# Antibody design against the fibronectin type-III domain of human receptor-type tyrosine-protein phosphatase beta

Target sequence: PEPVKDLTLRNRSTEDLHVTWSGANGDVDQYEIQLLFNDMKVFPPFHLVNTATEYRFTSLTPGRQYKILVLTISGDVQQSAFIEGFTV

Starting antibody Fv, with VH and VL each numbered sequentially: VH: QVQLQQWGAGLLKPSETLSLTCAVYGGSVRLYYWSWIRQPPGKGLEWIGEIYNSRKANYNPSLKSRVTMSVDTSKNQFSLKVSSVTAADTAVYFCARLNYYRAALDVWGKGTTVTVSS VL: QSVLTQPPSASGTPGQRVSISCSGSSSNIEISPVWWYQQLPGTAPKLLIFGNKQRPSGVPDRFSGSKSGTSASLAISGLRSEDEADYYCAAWEMRSESIVFGTGTKVTVL

This is the structural model for those sequences.
């Protein structure tokens, strides 16, 4: 699989981050979403259906820089895209 | 309207393997991460681990060497095994659903009491 | 050994306000959303608060949550006899990649 395209931070607030993306090329079974702080996951990773193009994180800590990973999964193979976002 | 029903053997001898099953009604086992949590008599809650489909599992580090979880999509069920039990494993065991939007365990089974004899 | 610390008990008379603290660290409560459970005697825990302060449908607004730094708090206003239960906080611990629960608080209505 290939990484998602156009991973973009659309909106942010003191506690929210909203990201969007275009679907990845090739066969995609699902996406896995991770939110990281200092390279550690800050809640359990989770999966979205292969038609998903967005996610809104809520209840985040203000004034923090997060890394958002969107993993494209096809069978046992995966690719990732990431973007950084910070809460105000 | 998701509901969880759980069952398994309630009385074990030391060194046996604990085996519990949780059935999902009103939803699909494929859509969520599923957890097991235990509570020794008169004590607090301890998260055992979680599983998404039969391929992605994450276990409490203190229990990881003895715990295996699985998902049976044909029966819409998920299961817990804990090997080499001792009296310290005596507890009520709960299955629960992890809700992504709430980042919380939001639906719980009623619990299964497991006693490990001395 | 990440453990969220709660007082072992709290009490009040009907109509009063009771608060329960939950102390954690920079690797759990400070960075991750906190949720709370009510456990009535002989039953499974019930989700009471998620996302630090949000209530699921069906939970009365006299239950409220807050978070500051490495600590969180659950408040019960207008205390009623049916609120007599054990209460647990919970959060994700990023160092161990696991869910951690608080030590639990028994609320007694006098």
């Amino acid at each position: 699989p290939e990484p998602v395209k156009d991973l973009t931070l659309r909106n942010r607030s003191t506690e929210d981050l909203h990201v969007t993306w275009s679907g990845a090329n090739g066969d995609v079974d699902q996406y896995e979403i991770q939110l990281l702080f200092n390279d550690m996951k800050v809640f359990p990773p989770f999966h979205l259906v292969n038609t998903a193009t967005e996610y809104r994180f809520t209840s985040l800590t203000p004034g923090r820089q997060y890394k958002i990973l969107v993993l494209t999964i096809s069978g046992d193979v995966q690719q990732s895209a990431f973007i950084e976002g910070f809460t105000v | 309207q998701v509901q969880l029903q759980q069952w398994g053997a309630g009385l074990l001898k030391p060194s046996e393997t604990l085996s519990l099953t949780c059935a999902v009604y009103g939803g699909s086992v494929r859509l969520y991460y599923w957890s097991w949590i235990r509570q020794p008599p008169g004590k607090g809650l301890e998260w055992i681990g979680e599983i998404y489909n039969s391929r992605k599992a994450n276990y409490n580090p203190s229990l990881k060497s003895r715990v295996t979880m699985s998902v049976d999509t044909s029966k819409n069920q998920f299961s817990l095994k804990v090997s080499s039990v001792t009296a310290a494993d005596t507890a009520v065991y709960f299955c629960a659903r992890l809700n992504y939007y709430r980042a919380a365990l939001d639906v719980w089974g009623k619990g299964t009491t497991v006693t490990v004899s001395s | 050994q990440s453990v969220l610390t709660q007082p072992p008990s709290a009490s009040g008379t009907p109509g009063q306000r009771v608060s329960i603290s939950c102390s954690g660290s920079s690797s759990n409560i400070e960075i991750s959303p906190v949720w709370w459970y009510q456990q009535l005697p002989g039953t499974a825990p019930k989700l009471l608060i998620f996302g630090n302060k949000q209530r699921p449908s069906g939970v009365p607004d006299r239950f409220s949550g807050s978070k500051s730094g490495t600590s969180a708090s659950l408040a019960i206003s207008g205390l009623r006899s049916e609120d007599e239960a054990d209460y647990y906080c919970a959060a994700w611990e990023m160092r161990s990649e696991s869910i951690v629960f608080g030590t639990g608080t028994k609320v007694t209505v006098l």

All structures and binding outcomes here come from computational prediction, and none has been measured.

## CDR-H2 and the VL contacts around target Val42

Trial 1. VH Tyr52 hydrogen-bonds to target Gln30 and rests against His47, while VH Lys56 forms a salt bridge with target Glu32. What happens with VH Y52N and VH K56L together?

Prediction: Affinity is expected to stay about the same, so the starting design stands. VH Asn52 hydrogen-bonds to target His47, and VH Leu56 only grazes target Glu32. VH Asn53 picks up a bond to target Gln30, which may help offset the lost salt bridge.

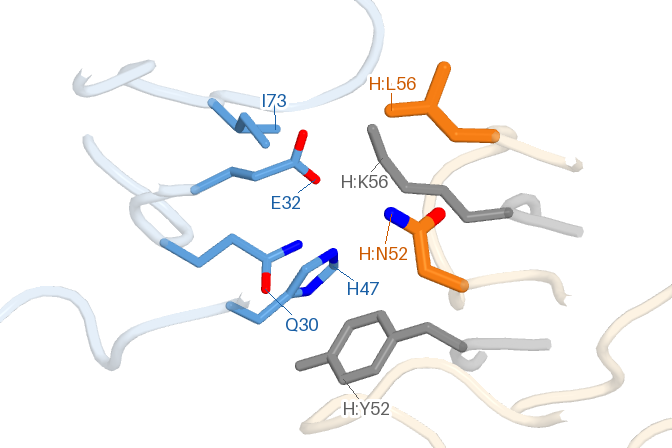
VH Y52N and K56L, with old side chains in gray, new ones in orange, and target Gln30, Glu32, His47 and Ile73 in blue. Only one of the repeated predictions is pictured each time, with dashes for its possible hydrogen bonds; the discussion ignores those that don't recur across predictions.

Trial 2. VL Ile31 in CDR-L1 lies against target Phe37, Val42, Arg64 and Tyr66. How does VL I31F fare?

Prediction: The predicted effect is neutral, and the change is dropped. The ring keeps target Phe37, Val42 and Arg64 but trades Tyr66 for Thr61, and VL Ser32 loses its bond to the target Val42 backbone. This patch seems to accept either hydrophobic side chain.

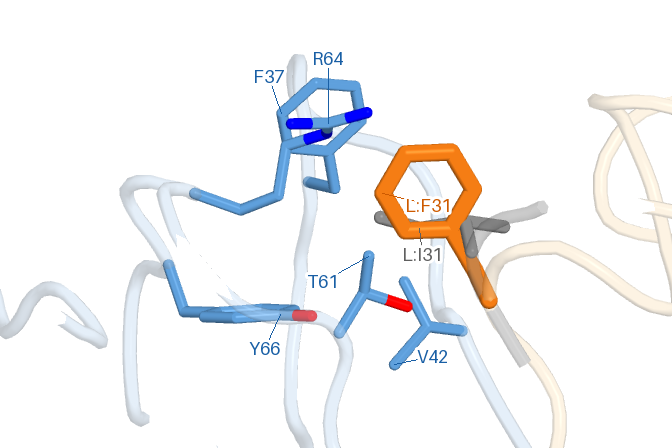
VL I31F beside target Phe37, Val42, Thr61, Arg64 and Tyr66.

Trial 3. VL Trp92 in CDR-L3 hydrogen-bonds to the backbone of target Lys41 and covers Val42, Phe43 and Pro44. What does VL W92Q do?

Prediction: Modelled affinity hardly moves, and tryptophan stays. Glutamine loses the hydrogen bond but still covers target Val42, Phe43 and Pro44, while VL Trp35 gains contact with target Phe43. The preserved packing may explain why a smaller, polar residue is tolerated.

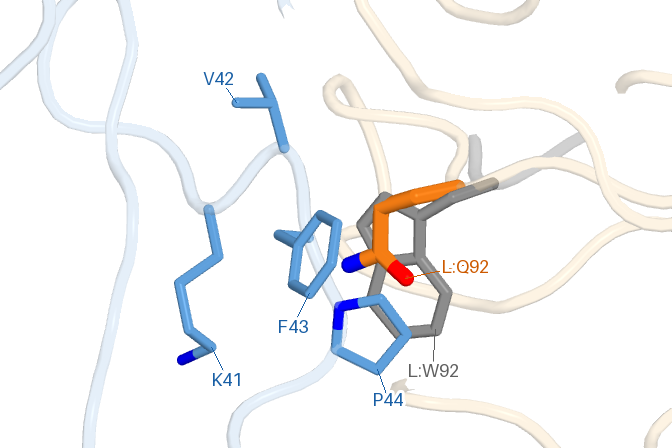
VL W92Q with target Lys41, Val42, Phe43 and Pro44.

## CDR-H3 and CDR-L2

Trial 4. VH Tyr101 only brushes target Tyr55, and VL Gly51 bonds through its backbone to target Ser59. What follows from VH Y101R with VL G51L?

Prediction: The pair is expected to enhance affinity, and both changes are carried forward. VL Leu51 keeps the backbone bond and adds contact with target Phe43, while VH Arg101 still only skims target Tyr55. Elsewhere, VH Arg55 gains a salt bridge with target Asp76. Covering an aromatic ring with leucine is a plausible source of the gain, but neither change is tested alone.

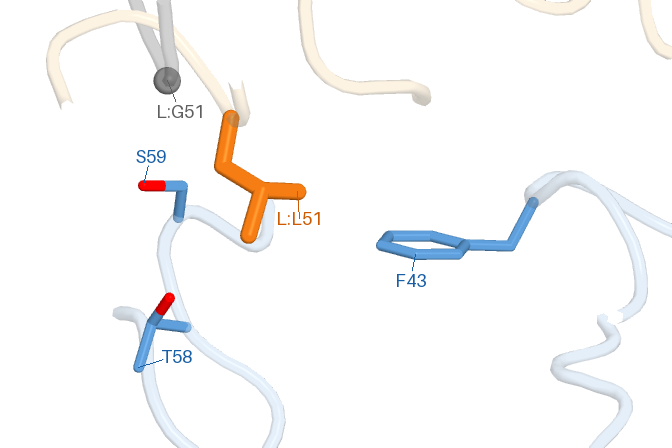
VL G51L near target Phe43, Thr58 and Ser59.

Trial 5. In the best design so far, VH Tyr100 contacts target Phe46 and Leu48. What is the effect of VH Y100H?

Prediction: No appreciable shift in affinity is expected, so tyrosine remains. Histidine settles against target His47 instead, and VH Arg101 takes up the contact with target Leu48. The loop appears to redistribute its contacts without a net gain.

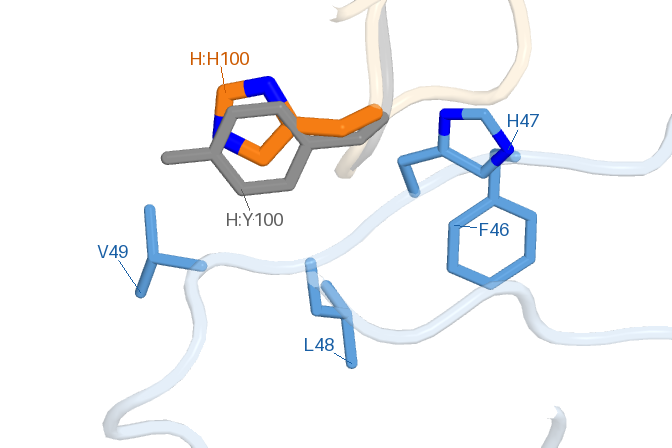
VH Y100H alongside target Phe46, His47, Leu48 and Val49.

## The margins near target Gln30 and Lys41

Trial 6. VH Leu31 lightly touches target Gln30 and His47. VL Glu97 lies against target Lys41, forming a salt bridge and a hydrogen bond to its backbone. How do VH L31F and VL E97Y affect binding?

Prediction: The computed effect is neutral, and neither is kept. VH Phe31 meets target Asp29 and Gln30, while VL Tyr97 leaves target Lys41 for Met40. Added packing may balance the lost charge pairing.

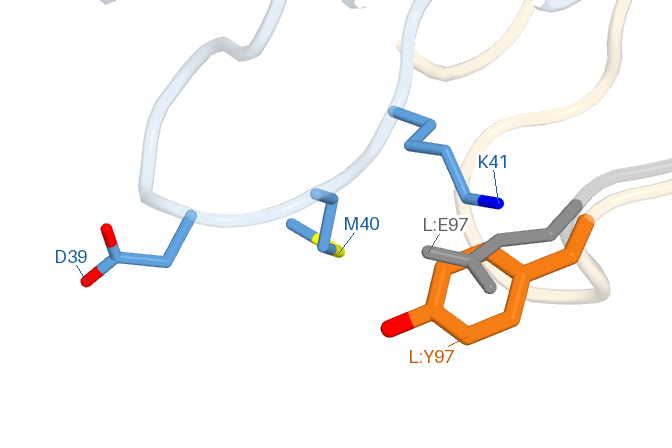
VL E97Y next to target Asp39, Met40 and Lys41.

Trial 7. VH Tyr52 hydrogen-bonds to target Gln30 and leans on it and His47. VL Ile31 touches target Phe37, Val42, Arg64 and Tyr66. What comes of VH Y52R plus VL I31F?

Prediction: This combination is expected to reduce affinity and is discarded. VH Arg52 keeps target Gln30 and His47 and adds a salt bridge to Glu32, but VH Tyr33 loses its packing against target Glu32 and His47. VL Phe31 retains only target Phe37 and Arg64. Since VL I31F was neutral in the starting design, the arginine or the pairing may be responsible, perhaps by disturbing nearby packing.

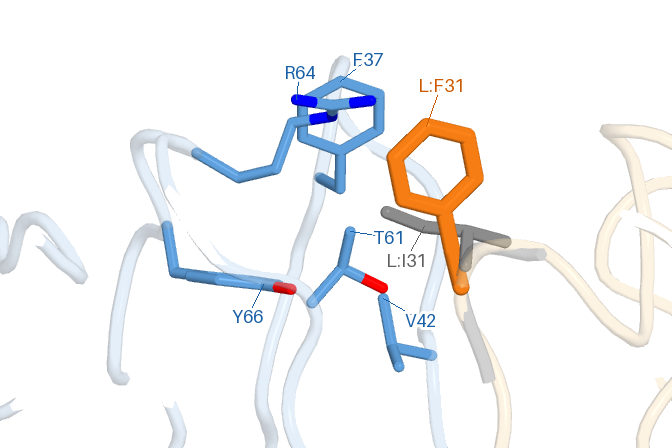
VL I31F among target Phe37, Val42, Thr61, Arg64 and Tyr66.

Trial 8. VH Glu50 scarcely reaches target Pro45, and VL Glu97 pairs with target Lys41. What if VH E50Y accompanies VL E97Y?

Prediction: Expected affinity is about level, and both glutamates stay. VH Tyr50 finds no lasting target contact, while VL Tyr97 lies against target Met40 and Lys41. Again the salt bridge to target Lys41 looks replaceable by packing.

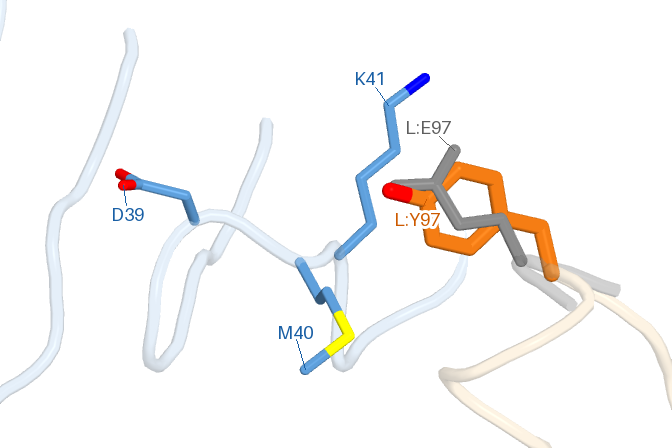
VL E97Y with target Asp39, Met40 and Lys41.

## CDR-H3 at target Phe43 and Phe46

Trial 9. VH Ala103 sits against target Phe43 and Pro44. How does VH A103Y compare with the best design so far?

Prediction: The two are predicted to bind similarly, so the change is set aside. Tyrosine reaches target Phe43, Phe46 and Tyr55, hydrogen-bonding to the last. However, VL Pro33 loses target Phe43 and VL Trp35 loses target Pro44, so the large ring may gain its contacts at its neighbours' expense.

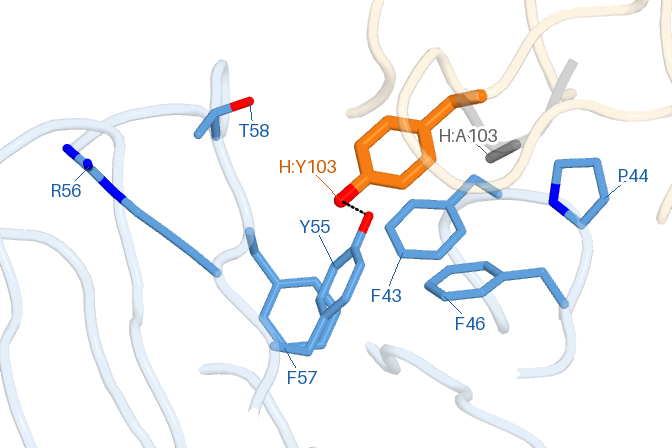
VH A103Y amid target Phe43, Pro44, Phe46 and Tyr55.

Trial 10. VH Tyr100 touches target Phe46 and Leu48, and VH Ala103 touches target Phe43 and Pro44. What results from VH Y100H with VH A103P?

Prediction: The predicted effect is positive, and both changes enter the best design so far. VH His100 spans target Phe46, His47 and Leu48, while VH Pro103 rests on target Phe43. Histidine alone was neutral, which points to proline or to cooperation between the two. Proline restricts the backbone and may hold CDR-H3 in a shape that suits this surface.

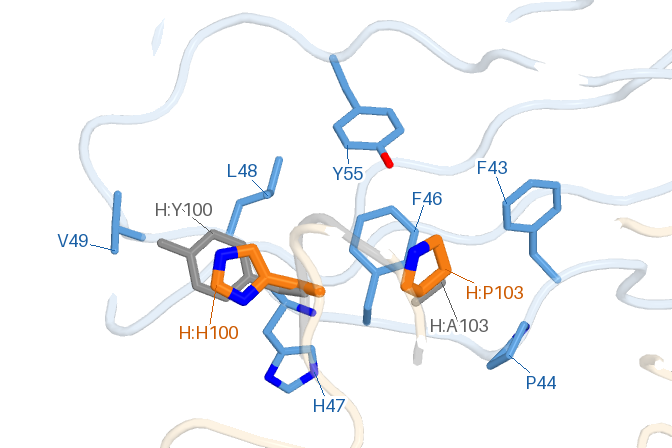
VH Y100H and A103P facing target Phe43, Pro44, Phe46, His47 and Leu48.

## The flanks at target Glu32 and Ser59

Trial 11. VH Lys56 makes a salt bridge with target Glu32 and a hydrogen bond to Gln78. What does VH K56Y bring?

Prediction: Tyrosine is expected to reduce affinity, so lysine stays. The ring lies against target His47 and Ile73 without either polar link, and VH Tyr33 also loses its hydrogen bond to target Glu32. Depriving that carboxylate of partners may be costly. Leucine was tolerated alongside VH Y52N in an earlier design, however, so ring bulk or context probably matters too.

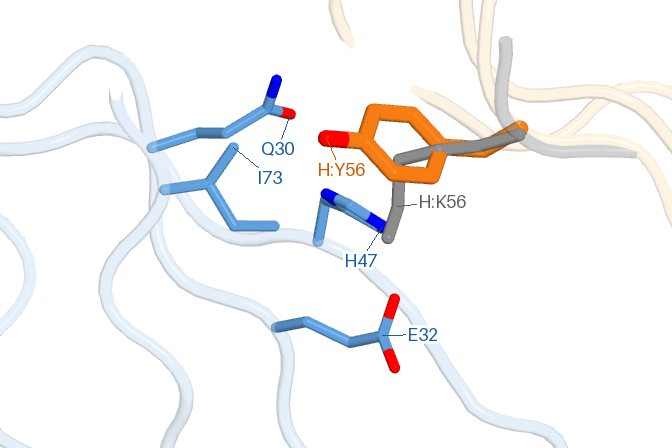
VH K56Y, with the old binder laid onto the new pose, near target Gln30, Glu32, His47 and Ile73.

Trial 12. VL Pro33 in CDR-L1 contacts target Phe43. Where does VL P33W leave the design?

Prediction: Computed affinity is essentially unchanged, and proline is retained. Tryptophan touches target Phe43, Phe46, Ser59 and Leu60 and bonds to the backbones of Thr58 and Ser59. Meanwhile VH Tyr33 loses its bond to target Glu32 and its packing against Pro45 and His47, so gains on one side may cancel losses on the other.

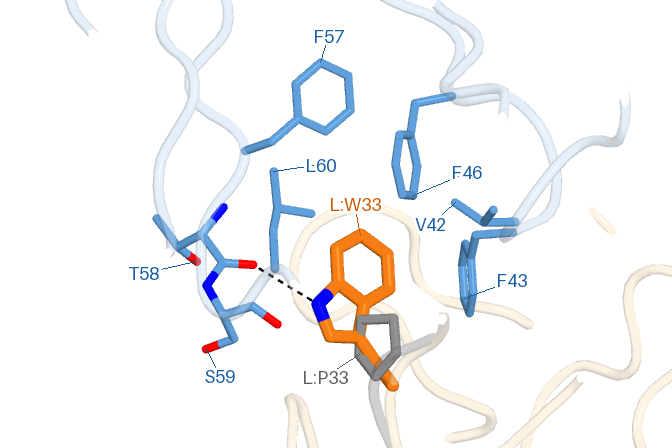
VL P33W beside target Phe43, Phe46, Thr58, Ser59 and Leu60.

## The CDR3 loops and CDR-H1 along target Met40 to His47

Trial 13. VH Pro103 rests on target Phe43, and VL Glu97 engages both the side chain and backbone of target Lys41. What do VH P103T and VL E97D do together?

Prediction: Their predicted effect is neutral, and neither is adopted. VH Thr103 still meets target Phe43, and the shorter VL Asp97 keeps only the salt bridge. Threonine, being compact and branched near the backbone, may stand in for proline.

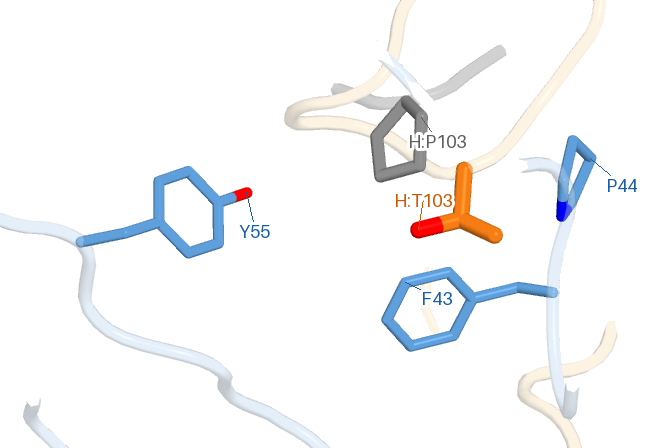
VH P103T near target Phe43, Pro44 and Tyr55.

Trial 14. VL Met94 lies against target Phe37, Met40 and Val42. How does VL M94F turn out?

Prediction: The change is expected to enhance affinity and is carried forward. VL Phe94 contacts target Met40 and Val42 but not Phe37. Further away, VH His100 gains a hydrogen bond to target Gln30, and VH Arg101 pairs backbone to backbone with target His47. A rigid ring may fit this hydrophobic loop better than flexible methionine and help seat the rest of the antibody.

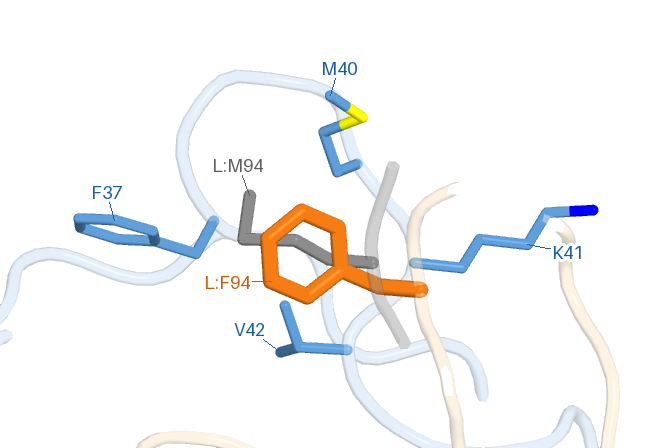
VL M94F with target Phe37, Met40, Lys41 and Val42.

Trial 15. VH Tyr33 hydrogen-bonds to target Glu32 and presses against it, Pro45 and His47. VL Phe94 covers target Met40 and Val42. What happens with VH Y33L and VL F94M?

Prediction: The predicted effect is negative, so both aromatic residues stay. The pose shifts, VH Leu33 touches only target Phe46, and VL Met94 regains target Phe37. Undoing the previous change probably explains some of the loss. Leucine's inability to hydrogen-bond with target Glu32 may add to it, though that share is not isolated.

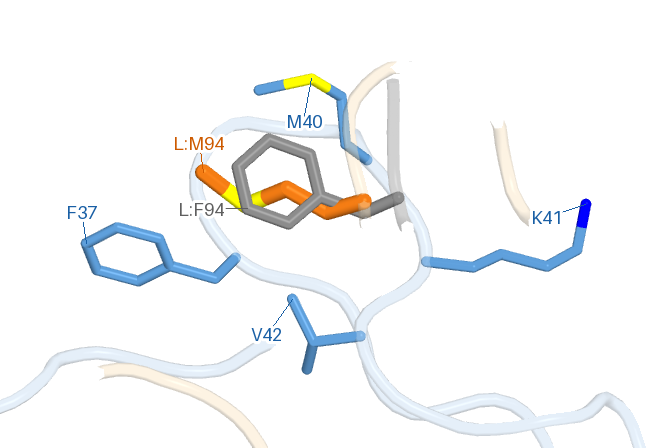
VL F94M with target Phe37, Met40, Lys41 and Val42.

Trial 16. VH Arg101 forms a salt bridge with target Glu54, lies along Leu48 and Tyr55, and bonds through its backbone to His47 and Tyr55. VH Pro103 contacts target Phe43 and Phe46. What is the effect of VH R101W with VH P103G?

Prediction: The pair is expected to reduce affinity sharply and is rejected. VH Trp101 merely grazes target Tyr55, and VH Gly103 hardly reaches target Phe43 and Pro44. VH His100 also loses target Gln30 and His47. Removing a charge pair while loosening the backbone may unseat CDR-H3, but the two changes cannot be judged separately.

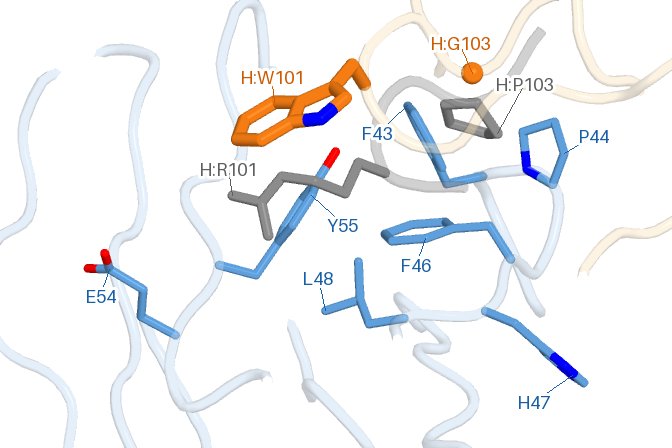
VH R101W and P103G opposite target Phe43, Phe46, His47, Leu48, Glu54 and Tyr55.

## The whole interface

The best design overall comes from trial 14 and carries VH Y100H, Y101R and A103P with VL G51L and M94F. It is predicted to bind far better than the starting antibody.

Final sequence: VH: QVQLQQWGAGLLKPSETLSLTCAVYGGSVRLYYWSWIRQPPGKGLEWIGEIYNSRKANYNPSLKSRVTMSVDTSKNQFSLKVSSVTAADTAVYFCARLNHRRPALDVWGKGTTVTVSS VL: QSVLTQPPSASGTPGQRVSISCSGSSSNIEISPVWWYQQLPGTAPKLLIFLNKQRPSGVPDRFSGSKSGTSASLAISGLRSEDEADYYCAAWEFRSESIVFGTGTKVTVL

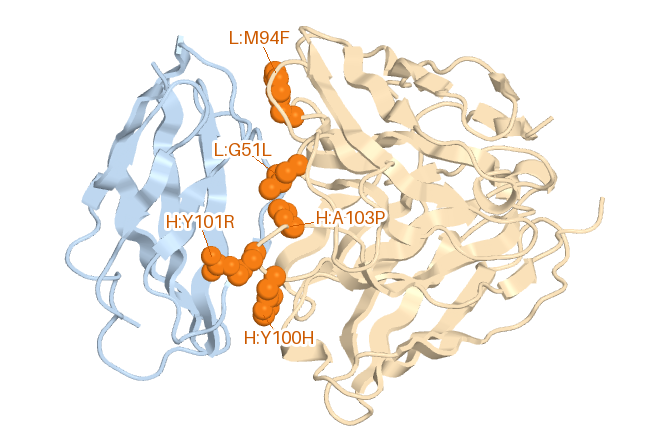
The final complex, with the target in pale blue, the binder in pale orange and side chains that differ from the start as orange spheres.

The predictions favor hydrophobic cover for the target stretch from Met40 to Phe46: phenylalanine at VL 94, leucine at VL 51 and a compact, conformationally restricted residue such as proline at VH 103. Of these, only the phenylalanine shows its benefit as a single change.

Around that patch, they favor polar partners. VH Arg101 pairs with target Glu54, VH Tyr33 and VH Lys56 engage target Glu32, and VH Tyr52 and VH His100 meet target Gln30 and His47. VL 92 and VL 97 also make contact but appear more permissive.

The predictions argue against tyrosine at VH 56, against pairing VH Arg52 with VL Phe31 or VH Leu33 with VL Met94, and most strongly against VH Trp101 with VH Gly103. Large rings at VH 103 or VL 33 bring no expected gain, which suggests that new contacts help little when existing ones are lost in exchange.